User: How does a nanobody grip a site where acidic side chains crowd around a greasy, aromatic patch? The target is a FUS5-like esterase from rosids.

Target: MLGSQLRSRKPRILCLHGFRTSGEILKKMMGKWPDAVLEKFDFDFPDALFPAKGKSDIEGLYDPPYYEWYQVNKVECFNFEECIAYIEDYMIKHGPFDGLLGFSQVK

Starting nanobody: DVQLVESGGGLVQPGGSLRLSCAASESSFRNELMAWYRQGPGEQRELVAVIFSTGKISYADSVKGRFTISRDNAKNMVYLLMSNLRPEDTAVYYCNRGGSGPWGQGTQVTVSS

Computed backbone of the complex, before any changes:
């Protein structure tokens, strides 16, 4: 970091993609936002730890690969602790972050 | 930038064992998250085992009790010891830092009688 210009840094936002999508897909979707908004932040788009185990609702609109943060059925939640551990590890390694954006992991 | 190279695959009979190795090209292993994935013929890649930066380990249900992930920081190596292998374990096995980024060539494991 030595030798960098002294400037106000943009807020860094961690962006967690939706069920059976990806960081790249979320980046493309958010790329449709106005440039005036996009220019105000540094966004980070990790992929979830688990490759998708099934079809994605956006198949045909956006290309694979697709990922899942965790799964829930009527009885139990699968991989939730692993999901939290992965996100924490990611934030330590790639942080600091000033904010979070999250998309639904249901339905 | 760490380069990861998988090795140790081969042809083995059901019930057999193999040890896969993942070599890091640089010394900065740093207790980083490391994972093994596999991709069978015509299938999506799936997580097999992960060792987190804290040292916590997790396995896919399909391999619990049969596979063991381990790490040797001095050698910048990660291993996957596979025991009691079955035909459904046939896949190309990859190591990676958490599912993203460039994938190596992987190492083929074929379980067949």
């Amino acid at each position: 970091m030595l030798g960098s210009q002294l400037r106000s840094r943009k807020p860094r936002i961690l962006c967690l993609h939706g069920f059976r999508t990806s960081g790249e897909i979320l980046k493309k979707m958010m790329g449709k936002w106005p440039d005036a908004v996009l220019e105000k932040f540094d966004f980070d788009f990790p992929d979830a730890l688990f490759p998708a185990k099934g079809k994605s609702d956006i198949e045909g609109l956006y290309d694979p690969p697709y990922y899942e943060w965790y799964q829930v059925n009527k009885v139990e939640c699968f991989n939730f602790e692993e999901c939290i551990a992965y996100i924490e590890d990611y934030m330590i390694k790639h942080g600091p972050f000033d904010g979070l954006l999250g998309f639904s992991q249901v339905k | 930038d760490v380069q990861l190279v998988e090795s140790g695959g081969g042809l083995v009979q059901p019930g057999g064992s193999l040890r896969l190795s993942c070599a890091a090209s640089e010394s900065s292993f740093r207790n980083e998250l490391m994972a093994w994935y596999r991709q069978g013929p015509g299938e999506q890649r799936e997580l097999v085992a992960v060792i987190f930066s804290t040292g916590k380990i997790s396995y896919a249900d399909s391999v619990k009790g049969r596979f063991t992930i381990s790490r040797d920081n001095a050698k910048n190596m990660v291993y996957l010891l596979m025991s009691n292998l079955r035909p459904e374990d046939t896949a190309v096995y990859y190591c990676n830092r958490g599912g993203s980024g460039p994938w190596g060539q992987g190492t083929q494991v074929t379980v067949s009688s």

Expert: It must cover the patch without stranding the charges. All structures and binding changes here are computed, not observed. Numbering is sequential along each chain; swapped residues are the binder's, and the partners they touch are the target's.

User: Leu33 in CDR1 rests on target Tyr86, and the backbone of Gly98 in CDR3 hydrogen-bonds to it. What happens to affinity with alanine in place of Leu33 and glutamate in place of Gly98?

Expert: Predicted affinity falls sharply, and no reliable pose emerges. Lost nonpolar cover or added charge near an acidic surface could be responsible.

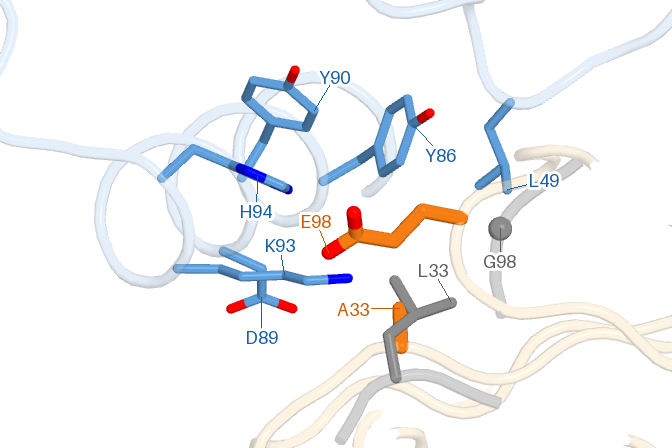
Glu98 and Ala33 near target Tyr86 and Asp89, with old side chains gray, new ones orange and target residues blue. These views use one predicted model apiece and draw its polar contacts as dashes; the text counts only contacts that most of the models share.

User: Ser100 in CDR3 hydrogen-bonds to Asp47. With glycine in place of Ser100 and threonine in place of Leu33, does binding go down?

Expert: No, it stays about level in the model, so the baseline remains the starting design. Thr33 keeps Tyr86 and hydrogen-bonds to Asp89, perhaps offsetting the bonds lost to Asp47 and Tyr67.

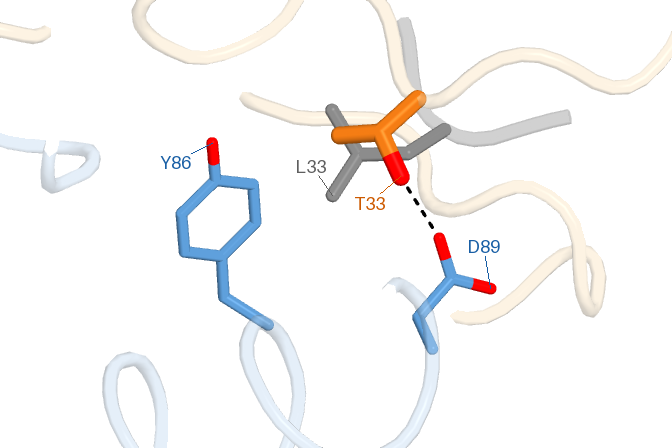
Thr33 with target Tyr86 and Asp89.

User: Glu32 in CDR1 forms a salt bridge with Lys93. Tell me what tyrosine in place of Glu32 and phenylalanine in place of Gly98 do.

Expert: They lower predicted affinity, leaving the pose uncertain. Tyrosine cannot form that bridge, and a ring at 98 may crowd Tyr86.

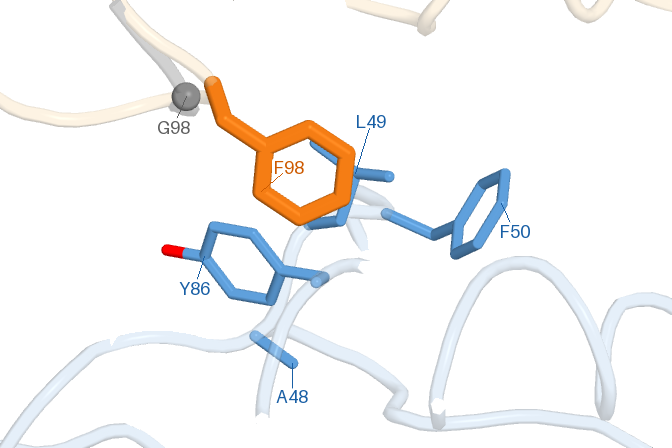
Phe98, laid onto the earlier pose, near target Leu49 and Tyr86.

User: Ser58 in CDR2 hydrogen-bonds to Glu82. What happens with histidine in place of Ser58 and arginine in place of Ser100, Asp47's partner?

Expert: Predicted affinity falls, without a dependable pose. These acids may prefer small hydroxyl partners to bulky ones.

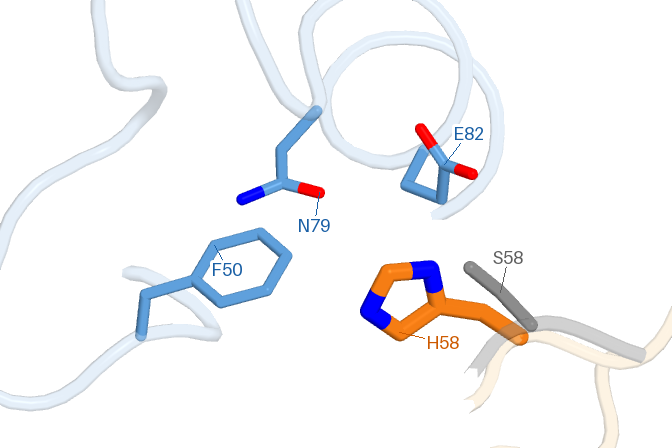
His58 near target Phe50 and Glu82.

User: At the Tyr86 and Asp47 contacts, does binding drop with serine in place of Gly98 and threonine in place of Ser100?

Expert: No, computed binding stays about level, and the baseline stands. Ser98 keeps the backbone bond and leans on Tyr86, while Thr100 touches Asp47 without hydrogen bonding. Small residues apparently fit.

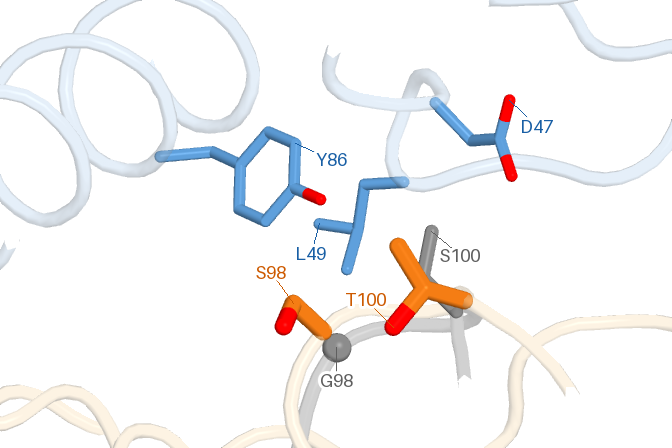
Ser98 and Thr100 with target Asp47, Leu49 and Tyr86.

User: The backbone of Gly99 in CDR3 bonds to Tyr67. Tell me what phenylalanine in place of Gly99 does alongside glycine in place of Ser58, Glu82's partner.

Expert: The pair greatly lowers predicted affinity, and no convincing pose appears. The missing hydroxyl or the added bulk could explain it.

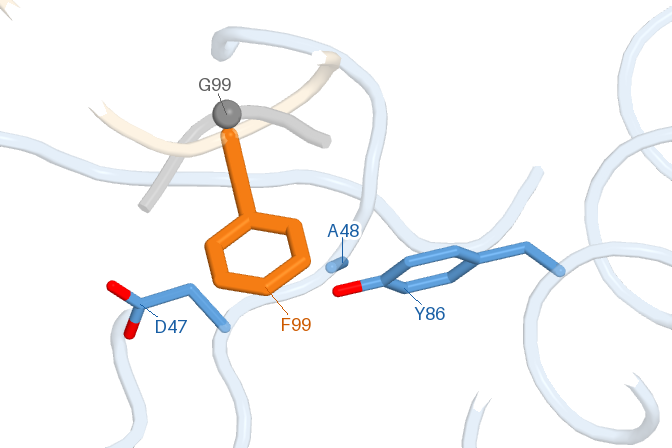
Phe99 near target Asp47, Ala48 and Tyr86.

User: Phe52 in CDR2 lies against Leu49, Glu82, Ala85 and Tyr86; Arg97 in CDR3 sits near the like-charged Lys93. What happens with methionine in place of Phe52 and glutamate in place of Arg97?

Expert: Predicted affinity falls steeply, with no trustworthy pose. Any relief of repulsion may be outweighed by losing the flat ring, though neither swap is isolated.

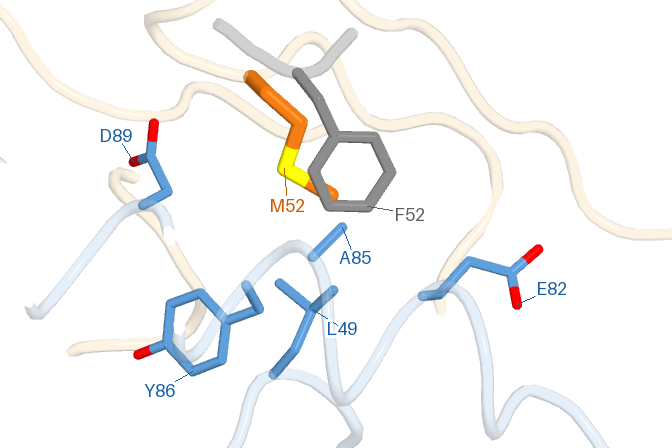
Met52 near target Leu49, Ala85 and Tyr86.

User: Both Phe52 and Gly98 contact Tyr86. Does binding weaken with tyrosine in place of Phe52 and isoleucine in place of Gly98?

Expert: Yes, predicted binding drops a long way, and the placement is unresolved. Burying a hydroxyl or squeezing in a branched side chain may be costly.

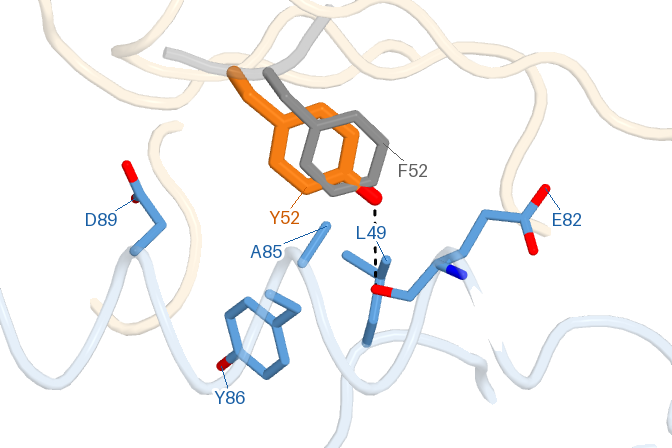
Tyr52 near target Leu49, Glu82 and Tyr86.

User: Ser53 in CDR2 hydrogen-bonds to Asp89. Tell me what histidine in place of Ser53 does with proline in place of Gly99, Tyr67's partner.

Expert: They raise predicted affinity, making this candidate the baseline. His53 touches Asp89 and Ile92, its backbone bonding to Asp89. Pro99 nestles among Asp47, Ala48, Leu49, Tyr67 and Tyr86. Broader packing and a stiffer loop plausibly outweigh the lost backbone bonds at 98 and 99.

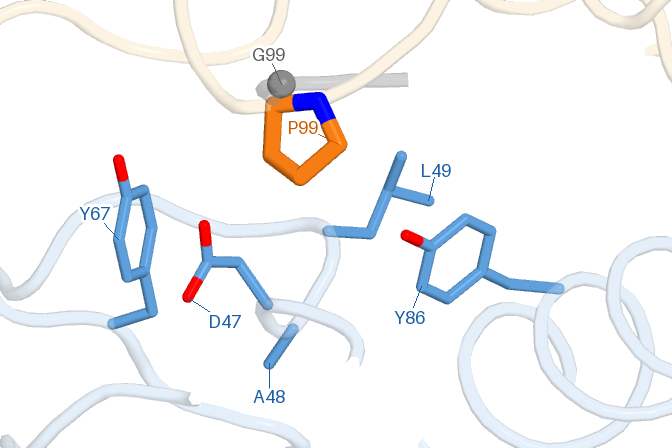
Pro99 with target Asp47, Leu49, Tyr67 and Tyr86.

User: Leu33 now touches Tyr86 and Asp89, and Phe52 covers Leu49, Ala85 and Tyr86. What happens with phenylalanine in place of Leu33 and histidine in place of Phe52?

Expert: Predicted affinity falls heavily, and the model finds no firm pose. Histidine may be too polar for this patch, or phenylalanine too wide at 33.

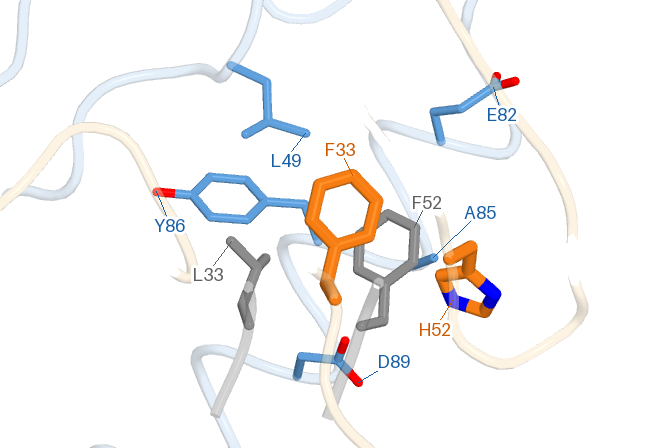
Phe33 and His52 near target Leu49, Tyr86 and Asp89.

User: Arg30 in CDR1 has no steady partner, while Pro99 sits among Leu49, Tyr67 and their neighbors. Does binding decline with serine in place of Arg30 and glycine in place of Pro99?

Expert: Yes, predicted binding declines sharply, with no settled pose. Losing proline's packing probably hurts, but the starting design accommodates Gly99, so Arg30 may matter too.

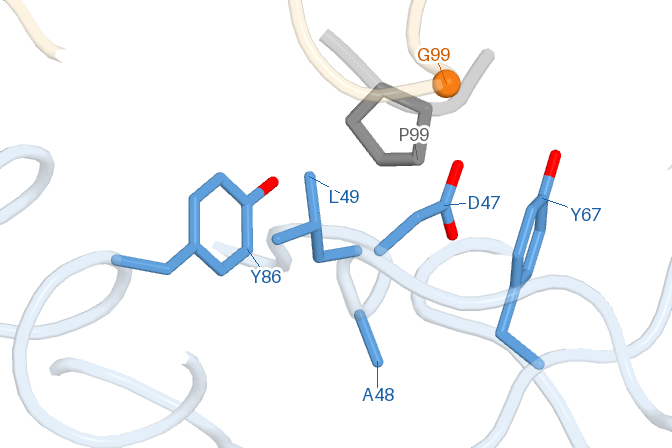
Gly99 near target Leu49, Tyr67 and Tyr86.

User: Neither Phe29 nor Met34 in CDR1 steadily touches the target. Tell me what tyrosine in place of Phe29 and alanine in place of Met34 do.

Expert: They raise predicted affinity, and both enter the baseline. Tyr29 hydrogen-bonds to Asp89 and meets Ile92 and Lys93, while binder Arg97 no longer sits close to Lys93. Ala34 makes no lasting contact but might help CDR1 shift.

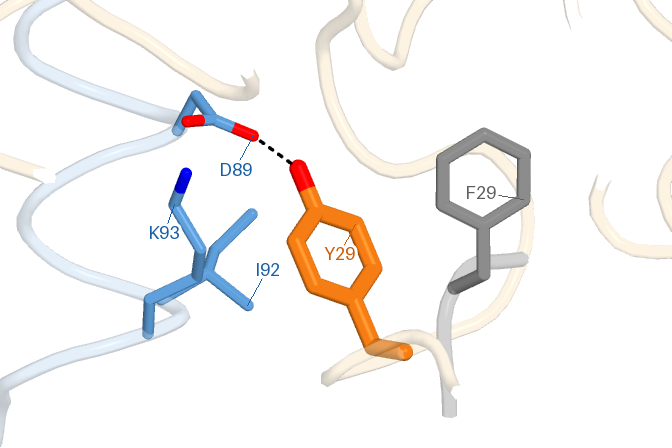
Tyr29 with target Asp89, Ile92 and Lys93, the old binder laid onto the new pose.

User: Given those Tyr29 contacts and Glu32's bridge to Lys93, what happens with phenylalanine in place of Tyr29 and glycine in place of Glu32?

Expert: Predicted affinity holds roughly steady, so the baseline stays. Phe29 disengages and Gly32 only grazes Asp89, but binder Asp1 bridges to Lys93, possibly compensating. Tyr29's contacts look dispensable.

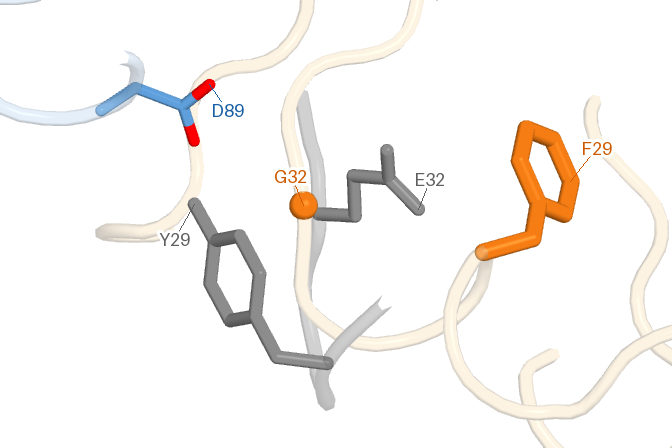
Phe29 and Gly32 with target Asp89, the old binder laid onto the new pose.

User: Leu33 contacts Tyr86 and Asp89, and Ser100 now bonds to Asp47's backbone. Does binding go down with methionine in place of Leu33 and tryptophan in place of Ser100?

Expert: Yes, predicted binding goes far down. Met33 preserves leucine's contacts. Trp100 reaches Tyr86, Tyr90 and His94 instead of Asp47, and Pro99 loses Leu49 and Tyr67, suggesting that the big ring pulls CDR3 out of its seat.

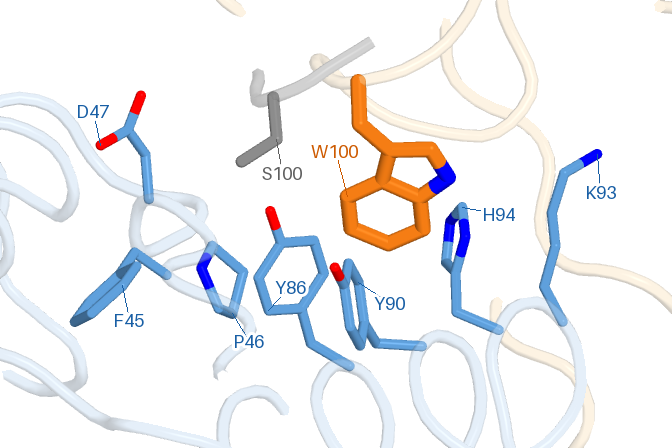
Trp100 near target Asp47, Tyr86, Tyr90 and His94.

User: Ser28 in CDR1 touches Lys93; His53 now meets Ala85 and Ile92 and hydrogen-bonds to Glu88. Tell me what tyrosine in place of Ser28 and valine in place of His53 do.

Expert: They lower predicted affinity. Tyr28 finds no steady partner, and Val53 touches only Asp89, probably lacking histidine's reach and polarity.

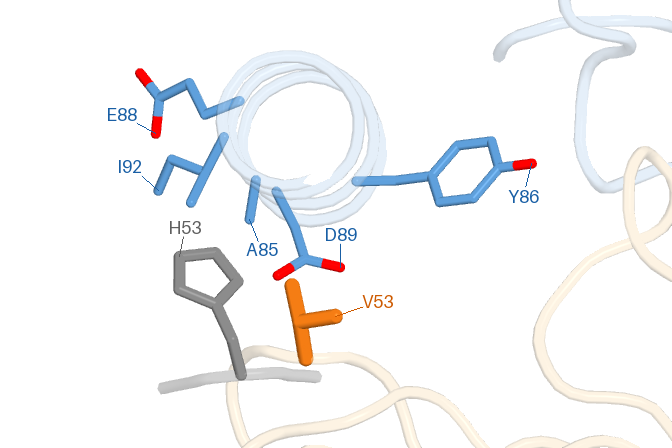
Val53 near target Glu88, Asp89 and Ile92.

User: Tyr29 contacts Asp89, Ile92 and Lys93, and Val50 in CDR2 touches Leu49. What happens with aspartate in place of Tyr29 and alanine in place of Val50?

Expert: Predicted affinity rises, and this candidate becomes the baseline. Neither new residue holds a contact, but binder Arg30 forms a salt bridge with Asp89. Perhaps removing the ring frees that acid; the swaps' separate effects are unknown.

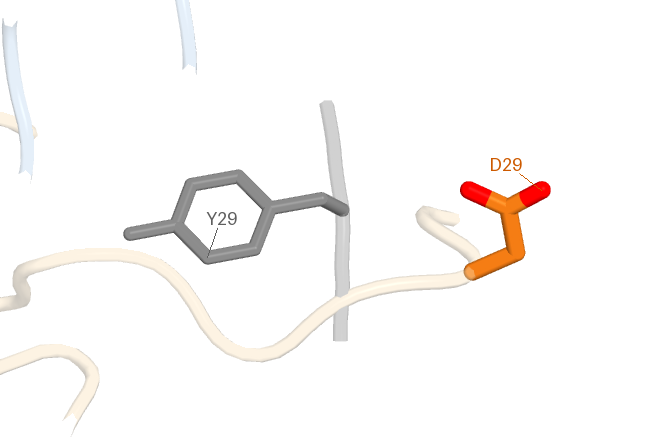
Asp29, with the old binder laid onto the new pose and no target residue close enough to draw.

User: Which design is best overall, and what does this target want?

Expert: The best carries Asp29, Ala34, Ala50, His53 and Pro99. It is predicted to bind far better than the start, with moderate confidence in its interface.

Final nanobody: DVQLVESGGGLVQPGGSLRLSCAASESSDRNELAAWYRQGPGEQRELVAAIFHTGKISYADSVKGRFTISRDNAKNMVYLLMSNLRPEDTAVYYCNRGPSGPWGQGTQVTVSS

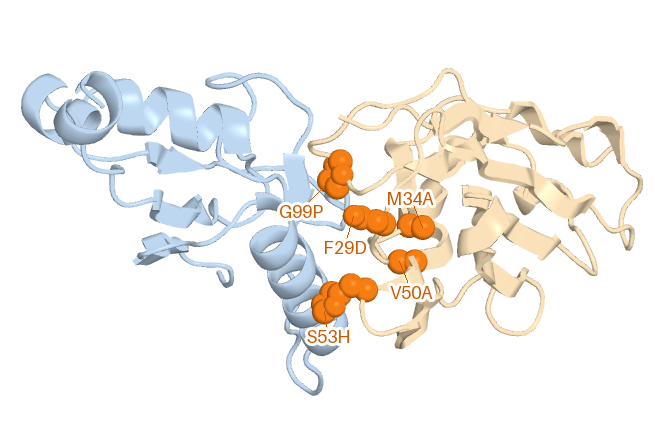
The final complex, target pale blue and binder pale orange, with changed side chains as orange spheres.

The predictions favor nonpolar cover over target Leu49 and Tyr86, from binder Phe52, Leu33 and compact Pro99. Binder framework residues Tyr37, Arg45 and Leu47 hold the target loop from Leu49 to Pro51.

The acids suit positive or polar binder partners: Arg30 for Asp89, Lys56 for Glu81, Ser58 for Glu82 and His53 beside Glu88. Small residues are favored at binder positions 98 and 100.

Avoid bulk at those two positions, and be wary of replacing Phe52 or Ser58. Every such candidate is predicted to bind worse, though always with a second swap that may share the blame.